# Fitting an antibody to a PIN domain nuclease

The target, a PIN domain nuclease from Paenibacillus agaridevorans, poses a problem of mixed chemistry. Its site combines helices and loops, with aliphatic and aromatic side chains lying among acidic ones. A binder has to cover the oily patches without burying unpartnered charges.

Target sequence: MANRYYADTNVILRILTGDDEAQIQTLVTLFEREAIRLVVTSTVVTELCWILTKYYKFKQEDAGNALLALMEYSDVEFEEEGIIQKSLQEFKRSSLDFVDCYLSAKAIYSRLPVLTWDNDFRKLEAEFYKPEELL

Starting antibody Fv: VH: DVKLQESGGGSVKLGGSLKLSCVVSGFPVRKAFMSWVRQTPEKRLELVAVIWMLINFTYYPDNVKGRFTISRDNAENTLYLQMSSLKSEDTALYYCARSEGIESGFDYWGQGTSVTVSS VL: DIQLTQSPASLAVSLGQRATISCRASQSLRGMKHYLLHWYQHKPGQPPKLLIKYASTLESGVPARFSGSGSGTDFTLNIHPVEEEDTATYYCQHSYELPPTFGGGTKLEIK

Predicted structure:
């Protein structure tokens, strides 16, 4: 039975990229021994989207596909799984910021509208208002 | 000792299909970036598919996306390339190749298997 | 996609002299730690062989007469002294983004 750990961003990056042979070998050994299971938070997903697109130069489609593939990996689980999956699906097929995709998905799940001045929310599913509309 | 051996090449008509194999030994294929790279008759080298074996992430360049599928059989330590809707420009010598990570070069290559697409 | 332009397309070099092969990228290949440019030797009937990784790092088992240099968009493979066995086509390749792409190749002949 594997012990559960929150994963920091760099641990997940080794899994996603294979960068640093010694570190990925250690992680793979621990997975093979069923010693660890990783828990990924929404803030780590946000950071991963940024690093994959800005540092590793993934197109959004490819970054989204990499993270969706990670969600199917048996030794990794995600907090807010349904929200994250919906966010990544929107992120991969668009040019929208992951944070906006996440906020829209979370608003839908929570049945709350988004308050924003950002016109990009016209492209998202959540109900939204500008503050001036509420006066 | 790392070895990669491709097979399954041959002649096929336009629009046809072929499945290539790459048998891997000397390292566990489950934790490598594995790629198919082809050499055209004009001697150009082109990536046609990559798989990150650990998480089953796949990537295809636009000119083969939707027509080619990379897959694996970990028990047999084997990588596959399923090619369909083949075009004349797919005529090439197909290599399987390994890299250690996404920023690495291809440090091991097989001998290649030849694919000819004819009208 | 990033374009890699190699020059010359072919060259003939006398035994024992220096061969210089150039690779120019359509944009900088600077990664966080390395220039993400690699060099391969390809002899007919053999698979490509990685010679130089990260612009200047010799792959294990590669003779010291091979060297790589360059930065940004301009990279060079040098072979000195050139030996008979160096007859091959040489390719540069970037790993800066997906897809990695290759240069068009440079054919080296020994006079």
């Amino acid at each position: 039975m594997a012990n559960r750990y929150y994963a920091d961003t760099n641990v997940i990056l080794r899994i996603l990229t294979g960068d640093d042979e010694a570190q990925i070998q250690t992680l793979v050994t621990l997975f093979e021994r069923e010693a660890i299971r990783l828990v990924v938070t929404s803030t780590v997903v946000t950071e991963l989207c940024w690093i994959l697109t800005k540092y590793y130069k993934f197109k959004q489609e490819d970054a989204g596909n990499a993270l969706l593939a990670l969600m199917e990996y048996s030794d990794v689980e995600f907090e807010e799984e349904g929200i994250i999956q919906k966010s990544l699906q929107e992120f991969k097929r668009s040019s929208l910021d992951f944070v906006d995709c996440y906020l829209s998905a979370k608003a839908i799940y929570s049945r709350l509208p988004v308050l924003t001045w950002d016109n990009d929310f016209r492209k998202l599913e959540a109900e939204f208002y500008k503050p001036e509309e509420l006066l | 000792d790392v070895k990669l051996q491709e097979s399954g090449g041959g002649s096929v008509k336009l629009g046809g299909s072929l499945k290539l194999s790459c048998v891997v030994s000397g390292f566990p294929v489950r934790k490598a970036f594995m790629s198919w790279v082809r050499q055209t008759p004009e001697k150009r080298l082109e990536l046609v598919a990559v798989i990150w074996m650990l998480i089953n992430f796949t990537y295809y360049p636009d000119n083969v996306k939707g027509r080619f599928t990379i897959s694996r059989d970990n028990a047999e330590n084997t990588l596959y390339l399923q090619m369909s809707s083949l075009k004349s420009e797919d005529t090439a010598l197909y290599y399987c190749a390994r890299s250690e990570g996404i920023e690495s070069g291809f440090d091991y290559w097989g001998q290649g298997t030849s694919v000819t697409v004819s009208s | 996609d990033i374009q890699l332009t190699q020059s010359p397309a072919s060259l003939a070099v006398s035994l024992g002299q220096r061969a210089t092969i150039s690779c120019r990228a359509s944009q900088s290949l600077r990664g966080m730690k390395h220039y993400l440019l690699h060099w391969y030797q390809h002899k007919p009937g053999q698979p490509p062989k990685l010679l130089i990784k990260y612009a200047s790092t010799l792959e294990s088992g590669v003779p010291a007469r091979f060297s790589g240099s360059g930065s940004g968009t301009d990279f060079t493979l040098n072979i000195h002294p050139v030996e008979e066995e160096d007859t091959a086509t040489y390719y540069c390749q970037h790993s800066y983004e997906l897809p990695p792409t290759f240069g068009g190749g440079t054919k080296l002949e020994i006079k």

Numbering is sequential along each chain, not by an antibody scheme. Residues marked heavy or light belong to the binder. All structures and outcomes here are computed predictions, untested by experiment.

## 1. Heavy F57K

With heavy F57K in place, the binder is predicted to fall far below the running best, here the starting design. In CDR-H2, the phenylalanine lies against target F58, N65 and A66, whereas the mutant has no reliable pose. Despite the acids nearby, a charged, flexible chain probably cannot replace the ring.

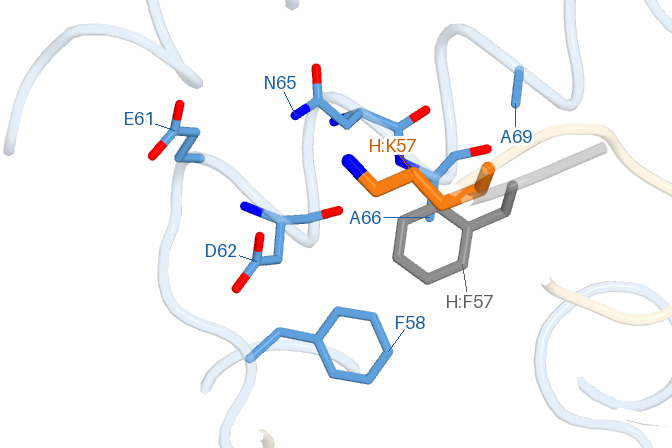
Heavy F57K laid onto the earlier pose near target F58, N65 and A66, with the old side chain gray, the new one orange and target residues blue. The close-ups each come from a single predicted structure, whose polar contacts are dashed; only those that persist from model to model count as bonds in the text.

## 2. Heavy F57M/E103D

I read heavy F57M/E103D as a predicted loss for binding. Methionine keeps target N65 and A66 but trades F58 for A69. In CDR-H3, the shorter aspartate loses target Y56 while staying near the like charge of D19. Either mutation could be responsible.

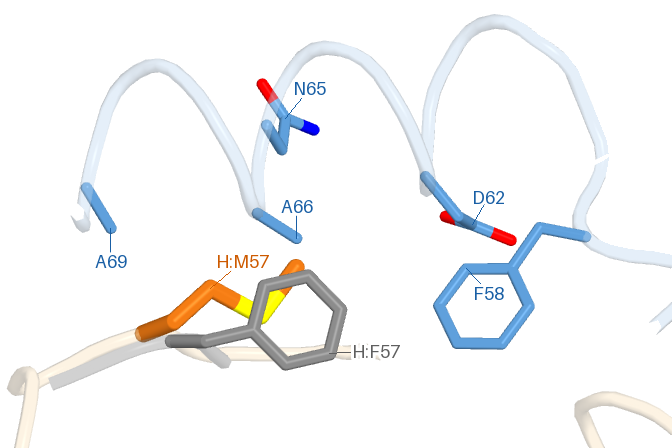
Heavy F57M beside target F58, N65, A66 and A69.

## 3. Heavy F33Y/F57T

Predicted binding after heavy F33Y/F57T is far weaker. Heavy F33, in CDR-H1, normally rests on target T17. The mutant adds a hydroxyl there and removes the ring at heavy 57, but without a dependable pose or separate tests, I cannot apportion the damage.

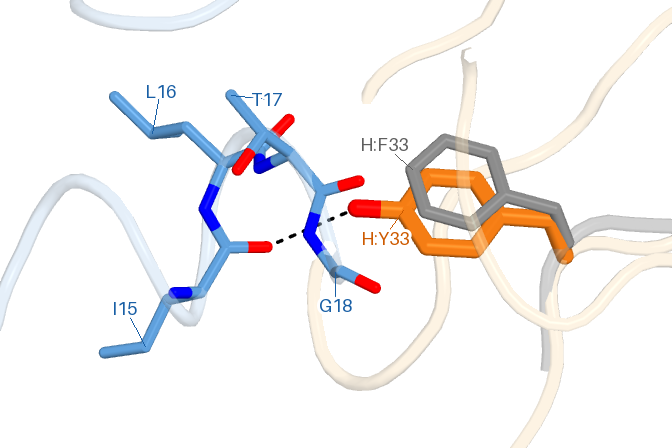
Heavy F33Y beside target L16, T17 and G18.

## 4. Heavy L54K

Introducing heavy L54K sharply decreases predicted affinity. This CDR-H2 leucine nestles against target I15, V28 and Y73, and with lysine the binding mode becomes uncertain. The likely cost is putting a charge into a hydrophobic patch.

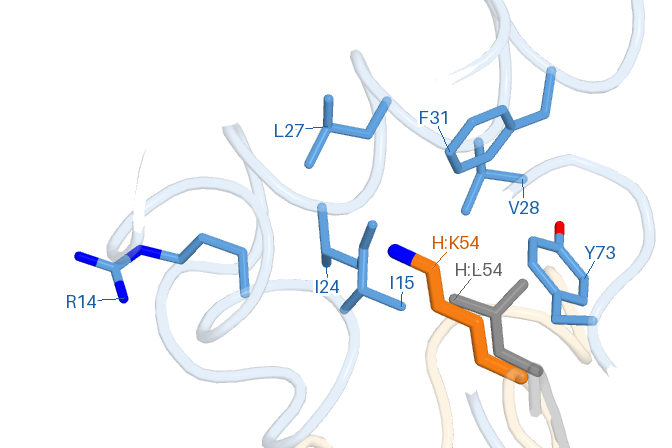
Heavy L54K laid onto the earlier pose near target I15, V28 and Y73.

## 5. Heavy I55Q/F57Y

Applied to the running best, heavy I55Q/F57Y strongly disfavors modelled binding. Heavy I55 ordinarily covers target A69 and Y73, close to the patch under heavy F57. No trustworthy pose emerges. Both mutations add polarity to a nonpolar face, and either might be the problem.

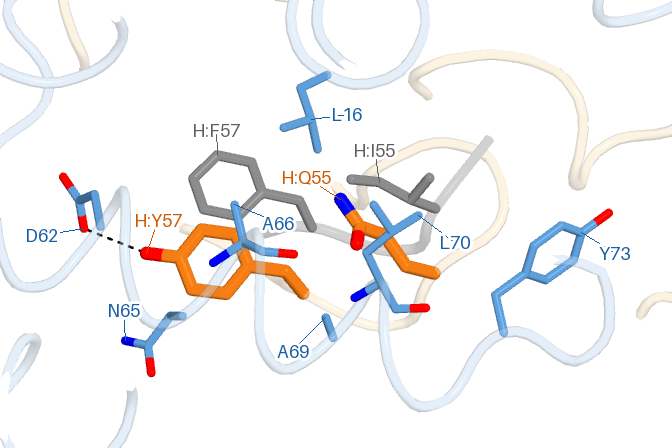
Heavy I55Q/F57Y beside target N65, A66, A69 and Y73.

## 6. Heavy G101Y

Between the running best and the heavy G101Y mutant, the better predicted binder is the running best, by far. This CDR-H3 glycine only grazes target T17, G18 and D19. The mutant finds no convincing pose, suggesting too little room for a ring against that loop.

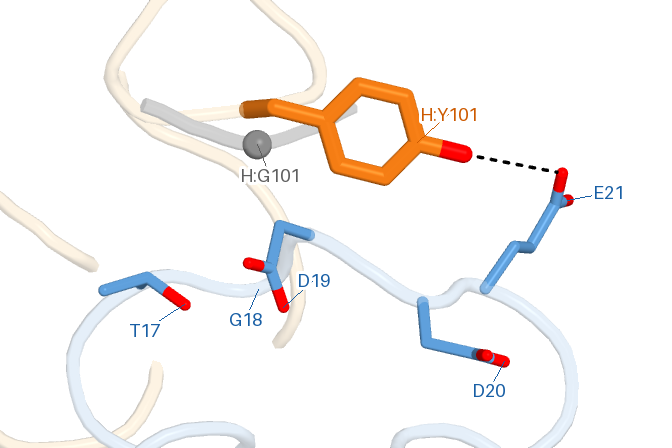
Heavy G101Y beside target T17, G18 and D19.

## 7. Heavy G101A

With heavy G101A in place, the binder is predicted to outperform the running best, and takes its place. The new methyl settles on target G18, plausibly filling a small gap. Heavy K31 also shifts to form a salt bridge with target E21, while heavy R30 loses its own with target E32.

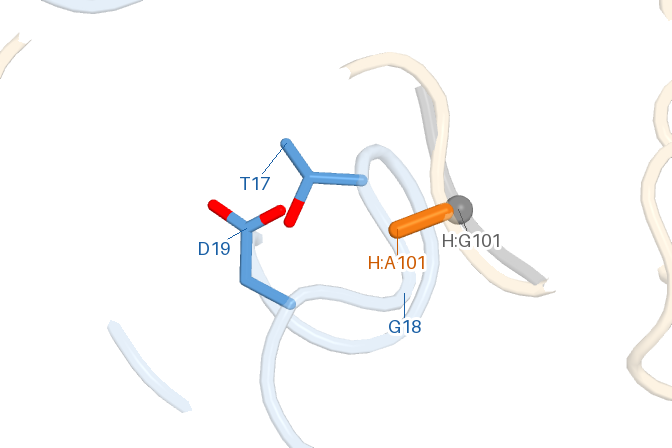
Heavy G101A beside target T17, G18 and D19.

## 8. Heavy I102T

As I see it, heavy I102T is a loss for computed binding. Threonine preserves this CDR-H3 position's backbone hydrogen bond and packing with target T17, but gives up Y56 and F58. A smaller, polar side chain probably suits those rings poorly. Heavy K31 also loses its bridge to target E21.

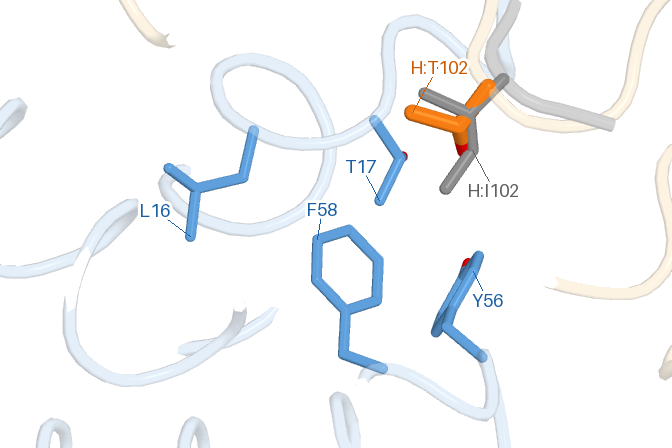
Heavy I102T beside target T17, Y56 and F58.

## 9. Heavy E103L

Binding after heavy E103L is expected to be weaker. Leucine touches target Y56 just as glutamate does, so the local contacts do not explain the result. Elsewhere, the salt bridge from heavy K31 to target E21 gives way to one from heavy R30 to target E32.

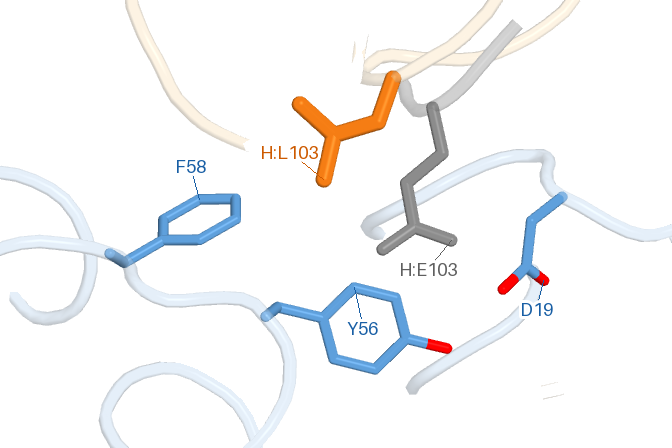
Heavy E103L beside target D19, Y56 and F58.

## 10. Heavy A32Y/M53R

Introducing heavy A32Y/M53R increases predicted affinity, and this mutant becomes the running best. Neither original residue has a steady target contact. The CDR-H1 tyrosine only brushes target E21 and Q25, while the CDR-H2 arginine pairs with E21 and lies along I24. Heavy K31 leaves target E21 and joins heavy R30 in bridging to target E32. Better charge pairing is a plausible cause, but neither mutation is tested alone.

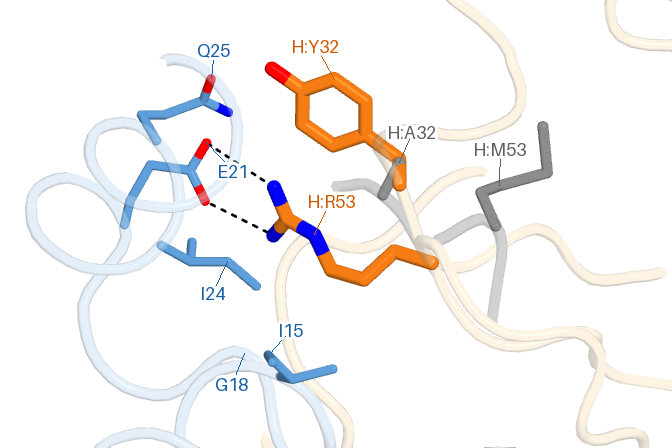
Heavy A32Y/M53R beside target E21, I24 and Q25.

## 11. Heavy E100V

Applied to the running best, heavy E100V disfavors predicted binding. Valine touches target E21 and removes a like charge beside it, which sounds helpful. However, heavy R53 abandons E21 for the backbone of target R14 and I15, and heavy K31 loses its bridge to target E32. The original CDR-H3 glutamate may help organize this charged network.

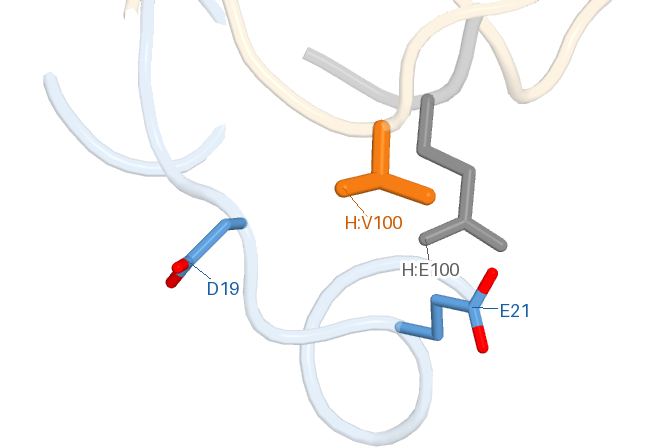
Heavy E100V beside target D19 and E21.

## 12. Heavy Y59G

Of the running best and the heavy Y59G mutant, the predictions greatly prefer the running best. The CDR-H2 tyrosine leans on target D62, whereas glycine makes no lasting contact, and heavy L54 slips off target I24. Glycine may also loosen the binder's backbone.

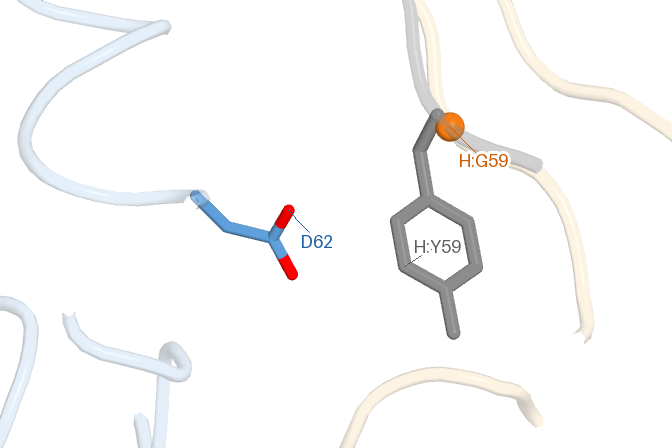
Heavy Y59G beside target D62.

## 13. Heavy I102V

With heavy I102V in place, the binder roughly matches the running best in predicted binding, so isoleucine stays. Valine loses target Y56 but keeps F58, along with the packing and backbone hydrogen bond at T17. Since threonine is similar in size yet fares worse, nonpolar contact with target F58 seems to matter more than reaching Y56.

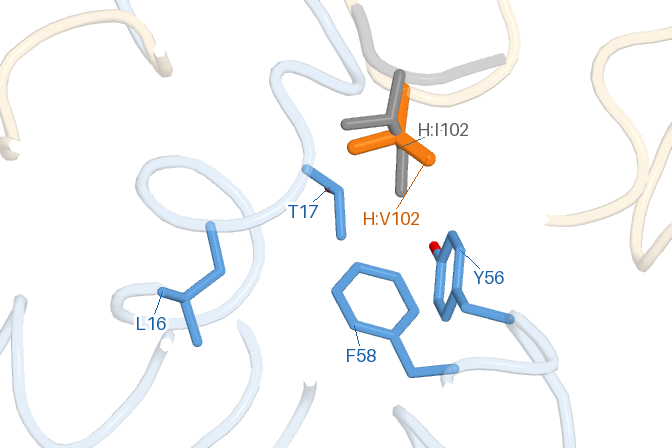
Heavy I102V beside target T17, Y56 and F58.

## 14. Heavy Y59N/A101N

To my eye, heavy Y59N/A101N is a predicted loss for binding. Heavy N59 replaces ring packing on target D62 with a hydrogen bond, and heavy N101 touches target D19 as well as G18. Meanwhile heavy L54 loses target I24, and heavy E103 loses target Y56. The new contacts apparently fail to compensate, though the two mutations cannot be separated.

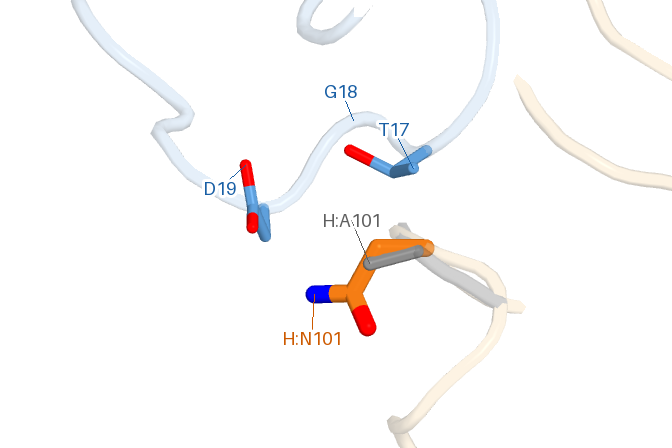
Heavy A101N beside target T17, G18 and D19.

## 15. Heavy F33S

Modelled binding after heavy F33S is much weaker. Phenylalanine covers target T17, while serine has no consistent contact. Nothing else changes at the interface, which suggests that the ring is an important anchor.

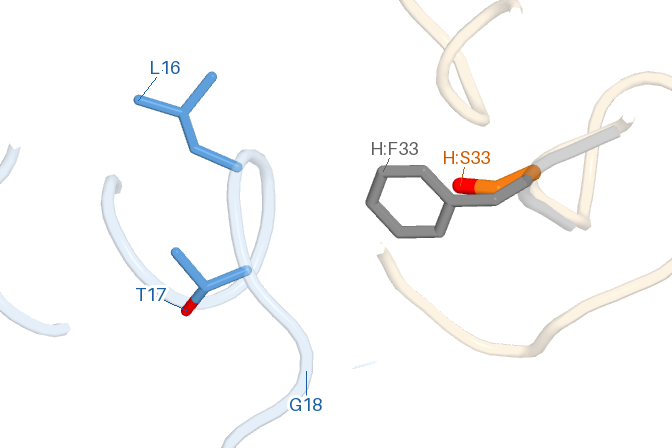
Heavy F33S beside target L16, T17 and G18.

## 16. Heavy W52F

Introducing heavy W52F raises predicted affinity, giving a new running best. The CDR-H2 tryptophan touches target L16 and F58 and hydrogen-bonds to the L16 backbone; phenylalanine keeps only F58. However, heavy I55 gains contact with target A69, and heavy E100 with target E21. The smaller ring may let its neighbours settle closer, outweighing the lost bond.

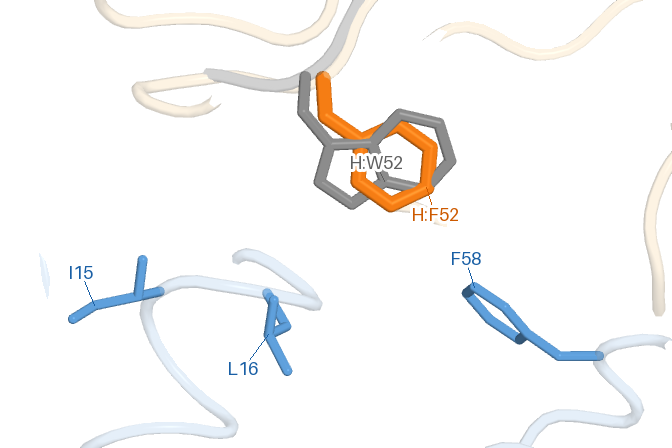
Heavy W52F beside target I15, L16 and F58.

## 17. Heavy F33W

Applied to the running best, heavy F33W strongly disfavors computed binding. Tryptophan reaches target L16 as well as T17, but heavy R53 loses its salt bridge to target E21, and heavy E100 no longer packs there. Together with the serine result, this suggests a space sized for phenylalanine.

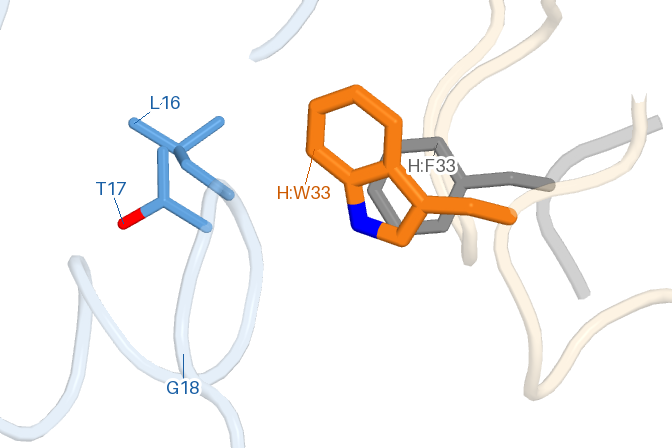
Heavy F33W beside target L16, T17 and G18.

## What this target wants

The best design overall carries heavy A32Y/W52F/M53R/G101A. It is predicted to bind far better than the start, with a confidently modelled interface.

Final sequence: VH: DVKLQESGGGSVKLGGSLKLSCVVSGFPVRKYFMSWVRQTPEKRLELVAVIFRLINFTYYPDNVKGRFTISRDNAENTLYLQMSSLKSEDTALYYCARSEAIESGFDYWGQGTSVTVSS VL: DIQLTQSPASLAVSLGQRATISCRASQSLRGMKHYLLHWYQHKPGQPPKLLIKYASTLESGVPARFSGSGSGTDFTLNIHPVEEEDTATYYCQHSYELPPTFGGGTKLEIK

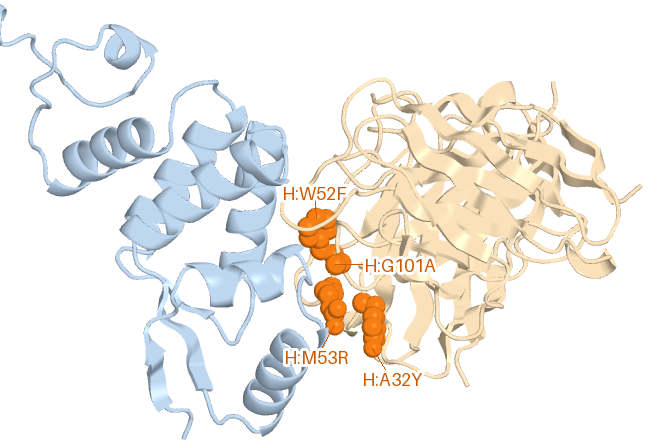
The whole final complex, with the target pale blue, the binder pale orange and side chains that differ from the start as orange spheres.

The predictions favor a largely nonpolar CDR-H2 face: heavy F52 on target F58, heavy L54 and I55 around target Y73, heavy F57 over target N65 and A66, and heavy Y59 against target D62. At the target's T17–G18 loop, they favor close size matching, with phenylalanine at heavy 33, alanine at heavy 101, and isoleucine or valine at heavy 102, whose backbone bonds to target T17.

Around this core, the preferred design pairs heavy R53, K31 and K65 with target E21, E32 and E61, respectively, and retains heavy E100 and E103 despite nearby acids. Light M32 and Y96 cover target Y55 to K57, though neither position is varied.

The predictions argue against lysine at heavy 54 or 57, threonine at heavy 102, stripping the rings from heavy 33 or 59, and oversized side chains at heavy 33 or 101, where a close fit appears to matter more than added bulk.